# Fitting an Antibody to a DUF6894 Domain: A Strand, a Loop and a Helix

## An acidic corner beside a greasy surface

The most distinctive residue of this site is an aspartate at the end of a β-strand, followed closely by two more in the adjoining loop. Beside this acidic corner lies a nonpolar surface shared by strands and a helix. The target is a DUF6894 domain-containing protein from Methylobacterium sp. R2-1, and the binder is an antibody Fv.

Every structure and every binding effect described here is computed; none has been measured.

Target sequence: MPRFFFHLRTPDGFDQDDVGLDLAGVECAYLEAYAAVPAISADLLREKANPYRHTLEIMDASGNLLMELPFSEVLEERRQPSPPDQRRRWHEAQAEMERTACLIADVQAEQAALRATLAETKRLLAEARKATGRT

Starting design, heavy and light chains: VH: EVKLVESEGGLVQPGSSMKFSCTASGFSVRLQNMAWVRQVPGKGLEWVANIYKFFDTADYLDSLKSRFIISRDNAKNILYLQMSSLKSEDTATYYCARLSGITDLSYWGQGTTLTVSS VL: DIVMTQSQKFMSTSVGDRVSVTCKASQNINDRLAWYQQKPGQSPKALIYSATDRSSGVPDRFTGSGSGTDFTLTINNVQSEDLAYFCQQYYNSKWTFGGGTKLEIK

This is the structural model for those sequences.
């Protein structure tokens, strides 16, 4: 899986992410970042920082900037100043469906790794049987 | 200003479970990459687990993946290490640490000692 | 895994000396190397990151050098409490440490 880096641009500087996360694609990275902004904003408020002055920057392993998520845009889009916005509801539903697709991809990758391990185990057992039963 | 304080260690029997907590002050544990590192007496350091900033995704030393769980309580600002099926080789001093933005371990707690002895 | 090797486990030295602690990576890690100091009864303390950059508050008697696979921590004017030094790679997500080098001060 490709690796994505989530840097935080702040009024006082740049909080670099050199660790990164392996995700199925840039759409998964966007959805994870978008979903995280409200919780990050709550923590920033506890630290007396203004979330509206922050931006998540999503980069690939080569250092290419793939997306920017200004907190002001994410938080304003989630605000409901009137009856529920049908477009926002559709966007949130789509985001959750894509997060589910990312989770399914992760599970499928783990299943593939398990199958490879079982195949290796079967091979090693066959070698052991051959070593003990040969004549 | 940045401070990390691990919970009290202990003596446990093999097969037991134990949970360490690390109380952080001066920063939010959600906003930083956090890790547990252990040191066997008289030996080197070994990375145990880390939890990614912003997310609840974690990574582990391969040999510990099935027995250890790193987590955090963002509201209480506490990092946890849940350890199960403990073995004598898990005897070590465990450090809570915060990574810098460059992924070196720039802030360390004082350490807490786990002894697993029959 | 990337193996970090500190070939000298112990080094004898005296207060005021200049010593060099070496660390070798099993593959190219660019400059993604940190050095830590550990004093008796204390937790490790970050000294150097990015192979050459001193962490905040670290005296300039500590100097990091090297890149790729061969790295050196140079300690000028060794102090009586300078006891153990570890290298660490953070080139990948499977961080590994050197076995450590302990100074014996005489």
């Amino acid at each position: 899986m490709p690796r994505f880096f989530f840097h935080l641009r702040t009024p006082d500087g740049f909080d670099q992410d050199d660790v990164g996360l392996d995700l199925a694609g840039v759409e998964c990275a966007y959805l994870e970042a978008y979903a995280a902004v409200p919780a990050i904003s709550a923590d920033l408020l506890r630290e007396k920082a203004n979330p509206y002055r922050h931006t998540l920057e999503i980069m690939d392993a080569s250092g290419n900037l793939l997306m920017e998520l200004p907190f002001s845009e994410v938080l304003e889009e989630r605000r409901q100043p009137s009856p529920p916005d049908q477009r926002r509801r559709w966007h949130e539903a789509q985001a959750e469906m894509e997060r589910t697709a990312c989770l399914i991809a992760d599970v499928q990758a783990e299943q593939a790794a398990l199958r490879a391990t079982l195949a290796e185990t079967k091979r090693l057992l066959a070698e052991a049987r051959k070593a003990t039963g040969r004549t | 200003e940045v401070k990390l304080v691990e919970s009290e260690g202990g003596l446990v029997q093999p097969g037991s479970s134990m949970k360490f907590s690390c109380t952080a002050s001066g920063f939010s544990v959600r906003l930083q990459n956090m890790a547990w590192v252990r040191q066997v007496p008289g030996k080197g350091l070994e990375w145990v687990a880390n939890i990614y900033k912003f997310f609840d995704t974690a990574d582990y030393l391969d040999s510990l993946k099935s027995r250890f769980i790193i987590s955090r309580d963002n509201a209480k600002n506490i990092l946890y290490l849940q350890m199960s099926s403990l073995k004598s080789e898990d005897t070590a001093t465990y450090y809570c640490a915060r990574l810098s933005g460059i992924t070196d371990l720039s802030y360390w707690g004082q350490g807490t000692t786990l002894t697993v002895s029959s | 895994d990337i193996v970090m090797t500190q070939s000298q486990k112990f080094m004898s030295t005296s207060v005021g000396d200049r010593v060099s602690v070496t660390c070798k990576a099993s593959q190219n890690i660019n400059d993604r190397l940190a050095w830590y100091q550990q004093k008796p009864g204390q937790s490790p303390k970050a000294l150097i990151y990015s192979a050459t950059d001193r962490s905040s508050g670290v005296p300039d008697r500590f100097t990091g050098s090297g890149s790729g696979t061969d790295f050196t921590l140079t300690i000028n004017n060794v102090q009586s409490e300078d006891l153990a030094y570890f290298c660490q790679q953070y080139y990948n997500s499977k961080w590994t440490f050197g076995g450590g080098t302990k100074l014996e001060i005489k």

Binder residues are always labelled heavy or light; all others belong to the target. Numbering runs sequentially along each chain. The aspartates are D15, D17 and D18. The nonpolar surface includes F6, L8 and L56 on strands and A36 and I40 on the helix, which also carries D43 and E47. Each candidate is compared with the parent, the best design so far, and its edits are kept only if it replaces that parent.

## Heavy CDR-H2 across strand and helix

Heavy F55 lies in CDR-H2, its ring against F6, L21, E32 and A36. The first candidate carries heavy F55L. The edit is computed to be strongly unfavorable, and the parent stays. The model offers no reliable placement for the new leucine. A likely reason is the loss of the aromatic ring: leucine is still nonpolar, but smaller and not flat.

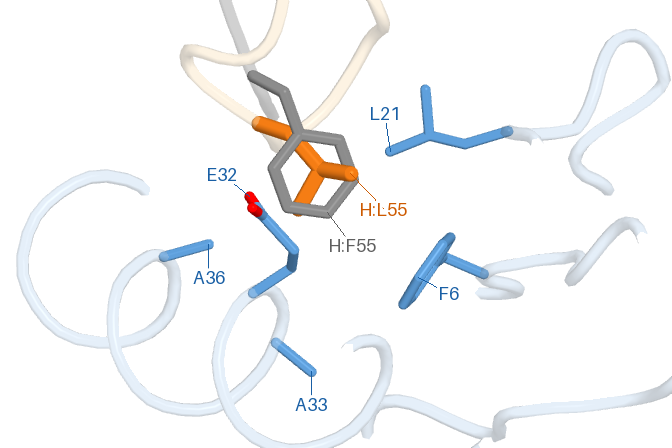
Heavy F55L with target residues F6, L21, E32, A33 and A36; the old side chain is gray, the new one orange and the target blue. Here and below, any dashes link polar atoms that lie close in one sampled model; the discussion ignores those that don't recur across predictions.

The next candidate, heavy Y52S/F55Y, changes two CDR-H2 neighbors. In the parent, heavy Y52 covers V19 and L21, while heavy F55 fills the place just described. Predicted binding is reduced, so neither edit is kept. No dependable contacts can be read for either new residue. Serine is much smaller than tyrosine, and the tyrosine at 55 adds a polar hydroxyl in a largely nonpolar place; either change could contribute, and the pair cannot separate them.

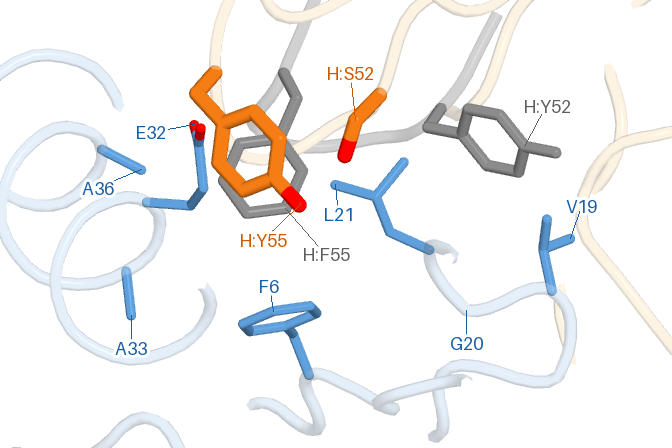
Heavy Y52S and F55Y with target residues F6, V19, G20, L21, E32, A33 and A36.

Heavy K53 reaches the acidic corner, with a salt bridge to D15, a hydrogen bond to the backbone of Q16 and contact with D17. Heavy L99, in CDR-H3, only grazes V19. The candidate heavy K53Y/L99W alters both. Predicted binding is greatly reduced, and the parent is retained. The new contacts are unresolved. Tyrosine lacks the positive charge that answers D15, which may explain part of the loss, but heavy L99W could also share the blame.

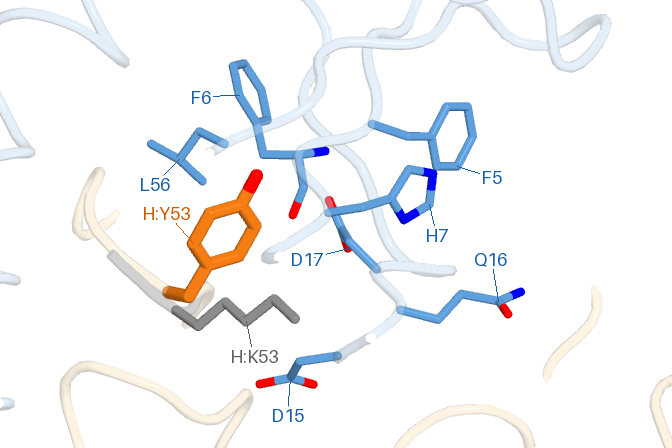
Heavy K53Y, laid onto the parent's pose, with target residues F5, F6, H7, D15, Q16, D17 and L56.

Heavy S28P/F55L joins a CDR-H1 edit to a leucine already seen. Heavy S28 hydrogen-bonds to D43, and its backbone does so to E47; heavy F55 still rests on F6, L21, E32 and A36. The combination is computed to be strongly unfavorable, and the parent is unchanged. Neither new side chain is placed with confidence. Heavy F55L alone already brought a large predicted loss, so this result says little about the proline.

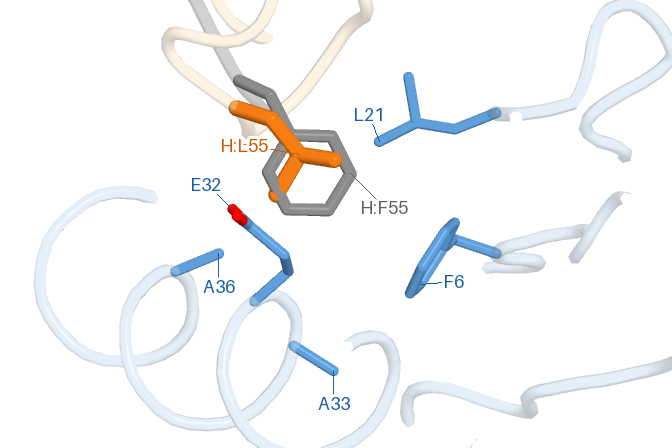
Heavy F55L, from the candidate that also carries heavy S28P, with target residues F6, L21, E32, A33 and A36.

## The light chain at the acidic loop

Light R32, in CDR-L1, forms a salt bridge with D18. Light R32Y replaces it with an uncharged aromatic residue. Predicted binding is reduced, and the arginine remains in the parent. The tyrosine's own contacts are uncertain, but losing a positive charge opposite an aspartate is a plausible cause.

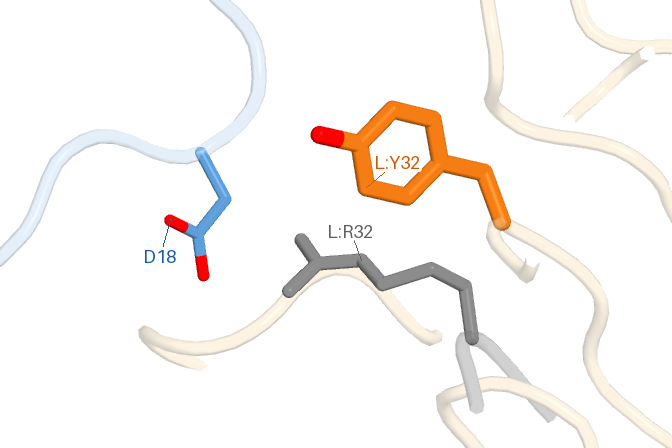
Light R32Y with target residue D18.

## Heavy F54 on the nonpolar surface

Heavy F54 sits beside heavy F55 and touches F6, L8, I40 and L56. The candidate heavy F54I keeps a nonpolar side chain but removes the ring. It is computed to be unfavorable, and the parent stands. Here the new contacts are visible: isoleucine keeps I40 and L56 but gives up F6 and L8. Nearby, heavy K53 gains a hydrogen bond to the backbone of F6 while losing its links to D15 and Q16. The smaller side chain probably covers less of the surface.

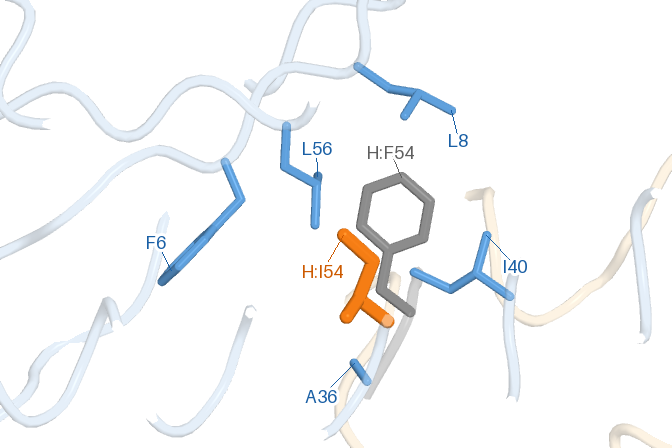
Heavy F54I with target residues F6, L8, A36, I40 and L56.

Heavy F54I/I102E revisits that isoleucine and adds a CDR-H3 edit; heavy I102 makes only slight contact with D18. Predicted binding is greatly reduced, and neither edit is carried forward. The model does not settle the new contacts. Glutamate brings negative charge near D18, so repulsion may add to the loss expected from heavy F54I, although this candidate does not isolate it.

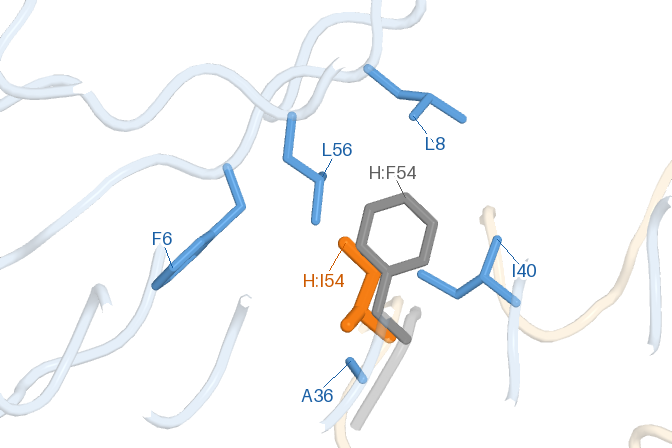
Heavy F54I, from the candidate that also carries heavy I102E, with target residues F6, L8, A36, I40 and L56.

In heavy L31V/F54G, two nonpolar side chains shrink. Heavy L31 touches I40, D43 and L44; heavy F54 covers F6, L8, I40 and L56. The pair is computed to be strongly unfavorable, so the parent keeps both original residues. No trustworthy new contacts emerge. Glycine has no side chain with which to cover the nonpolar surface, a likely contributor, while the effect of valine stays unknown.

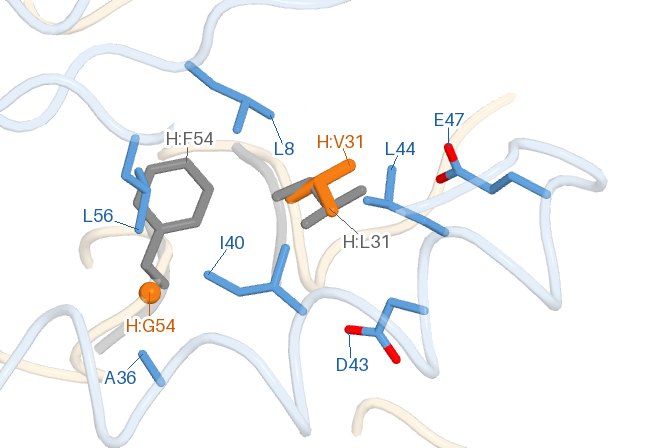
Heavy L31V and F54G, laid onto the parent's pose, with target residues L8, A36, I40, D43, L44, E47 and L56.

## Heavy CDR-H1 between helix and loop

Heavy R30 lies along the helix, touching A39 and I40 and forming a salt bridge with D43. Heavy G101, in CDR-H3, lightly touches Q16 and D18. The candidate is heavy R30E/G101T. Predicted binding is greatly reduced, and the parent holds. The new contacts cannot be read reliably. Glutamate would set negative charge against negative charge at D43, a plausible cause, but the threonine was changed at the same time.

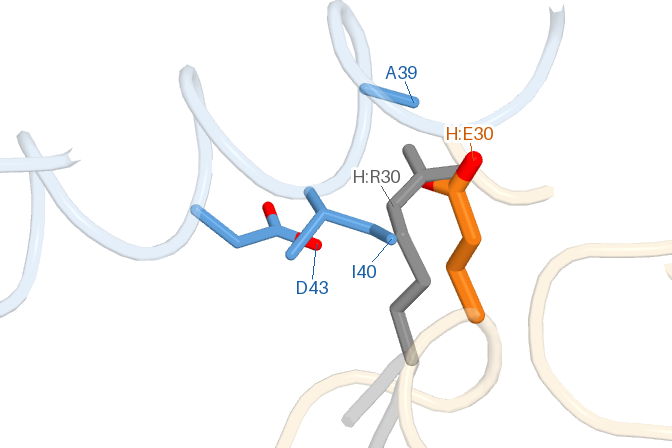
Heavy R30E with target residues A39, I40 and D43.

Heavy F55L/light R32K spans both chains. Heavy F55 contacts F6, L21, E32 and A36, and light R32 bridges to D18. Together the edits are computed to be unfavorable, and both are dropped. Neither replacement has a settled position. Heavy F55L was strongly unfavorable alone, so the result is no test of whether lysine, which keeps the positive charge, can serve at light 32.

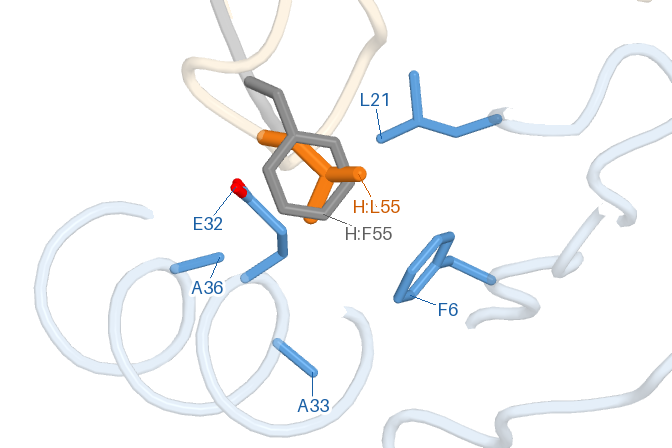
Heavy F55L, from the candidate that also carries light R32K, with target residues F6, L21, E32, A33 and A36.

Heavy Q32, in CDR-H1, has no steady contact with the target. Heavy Q32R puts a positive charge there. Predicted binding is improved, and the edit enters the parent. The arginine forms a salt bridge with D15, the probable source of the gain. Heavy Y52 also picks up F6 and D17, whereas heavy S28 loses its hydrogen bond to D43.

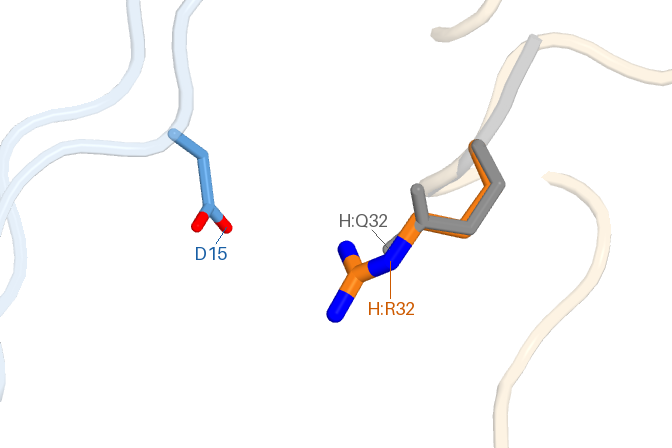
Heavy Q32R with target residue D15.

With heavy R32 in place, heavy L31 still touches I40, D43 and L44. The candidate heavy L31H exchanges this nonpolar side chain for a polar one. It is computed to be unfavorable, and leucine stays. Histidine hydrogen-bonds to D43 but no longer reaches I40 or L44. Light S93 gains a hydrogen bond to R3, while heavy R30 loses I40 and heavy F54 loses F6. The new polar contact apparently does not repay the lost nonpolar ones.

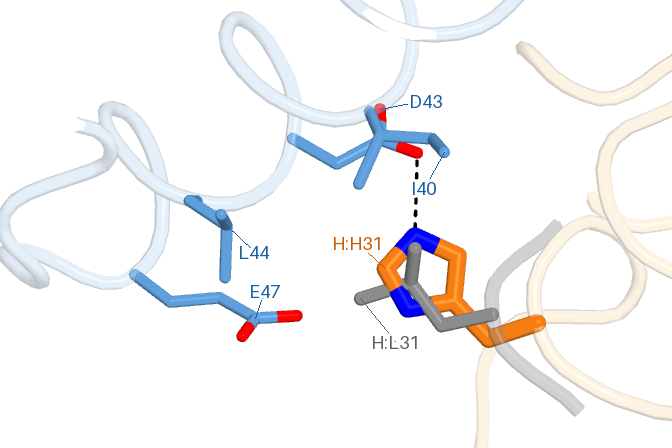
Heavy L31H with target residues I40, D43, L44 and E47.

## The acidic corner and the CDRs around it

In this parent, heavy K53 hydrogen-bonds to the backbone of F6 and Q16 and touches D17. Heavy M34, in CDR-H1, has no steady target contact. The candidate is heavy M34L/K53R. Predicted binding is improved, and both edits are carried forward. Heavy R53 now bonds to the backbone of F6 and D15 and forms a salt bridge with D15; light Y90 comes to rest on D18. Heavy L34 still has no steady contact. The new salt bridge may help, but the pair does not show which edit matters.

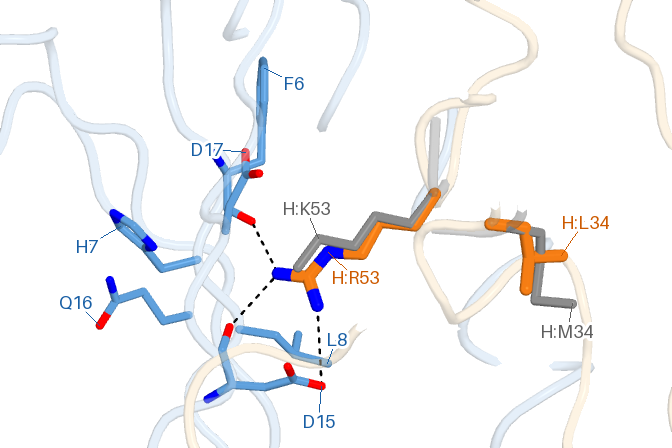
Heavy M34L and K53R with target residues F6, H7, L8, D15, Q16 and D17.

Heavy L105F/light S93G changes two CDR-3 loops. Heavy L105 has no steady target contact, and light S93 only brushes R3 and V19. The pair is computed to be favorable and becomes the parent. Neither new residue gains a firm contact. Instead, light Y90 leaves D18 and hydrogen-bonds to R3 and to the backbone of V19, which it also touches. An indirect effect through light Y90 is possible, but the contacts do not show which edit produces it.

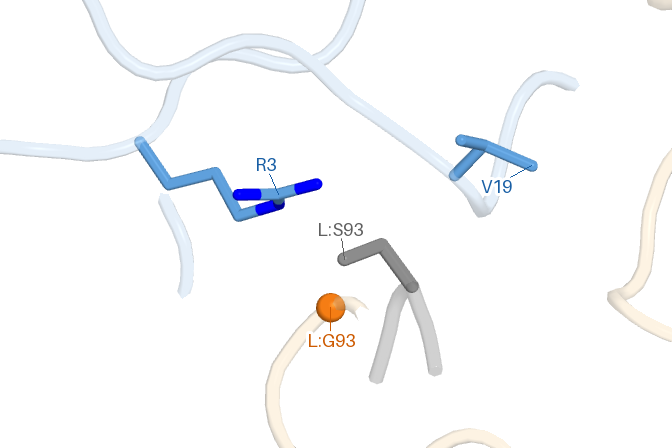
Light S93G, from the candidate that also carries heavy L105F, with target residues R3 and V19.

Heavy R53 now holds the backbone of F6 and D15 and bridges to D15. Heavy R53K restores lysine at this position. Predicted binding is unchanged, and the parent keeps arginine. Lysine bonds to the backbone of F6 and touches D17, without the bridge to D15; heavy Y52 gains contacts with F6 and D17. These new contacts may offset the lost ones, and both side chains carry positive charge.

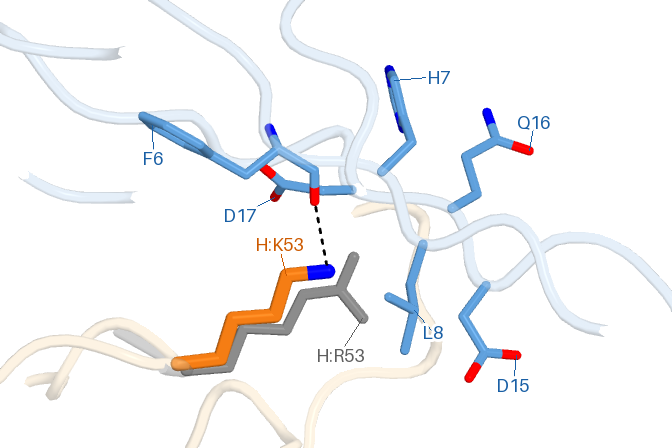
Heavy R53K with target residues F6, H7, L8, D15, Q16 and D17.

## The assembled interface

The best design overall carries heavy Q32R, M34L, K53R and L105F with light S93G. Its predicted binding is much improved over the starting design, and the model is confident of its interface.

Final design, heavy and light chains: VH: EVKLVESEGGLVQPGSSMKFSCTASGFSVRLRNLAWVRQVPGKGLEWVANIYRFFDTADYLDSLKSRFIISRDNAKNILYLQMSSLKSEDTATYYCARLSGITDFSYWGQGTTLTVSS VL: DIVMTQSQKFMSTSVGDRVSVTCKASQNINDRLAWYQQKPGQSPKALIYSATDRSSGVPDRFTGSGSGTDFTLTINNVQSEDLAYFCQQYYNGKWTFGGGTKLEIK

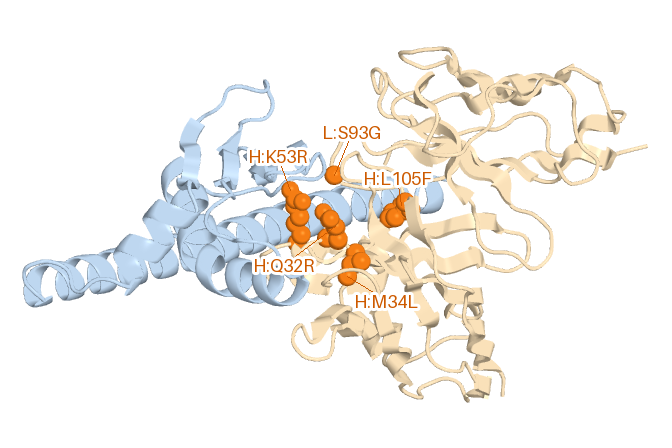
The whole final complex, with the target pale blue, the binder pale orange and the side chains that differ from the start shown as orange spheres.

## What this target wants from a binder

The predictions favor large aromatic side chains at heavy 54 and 55, over the nonpolar surface formed by F6, L8, L21, A36, I40 and L56. Single edits to isoleucine at 54 and leucine at 55 both reduce predicted binding, the latter greatly. Tyrosine at 55 was tried only alongside heavy Y52S, so its own effect is unknown. Heavy 31 favors leucine over histidine beside I40 and L44; valine was never isolated.

The acidic corner favors positive charge. Arginine at heavy 32, facing D15, is the clearest gain because it was tested alone. At heavy 53, lysine and arginine are predicted to perform about equally in the final setting, so the earlier gain with heavy M34L cannot be credited to arginine. Light R32 suits D18 better than tyrosine does, while lysine there remains unresolved.

Along the helix, heavy R30 pairs with D43, and acidic residues are best avoided near the target's aspartates. That caution rests on charge and on paired edits, not on an isolated test. Finally, light Y90 joins R3 and V19 in the final model without being edited itself, a reminder that residues with little target contact may still influence those that touch it.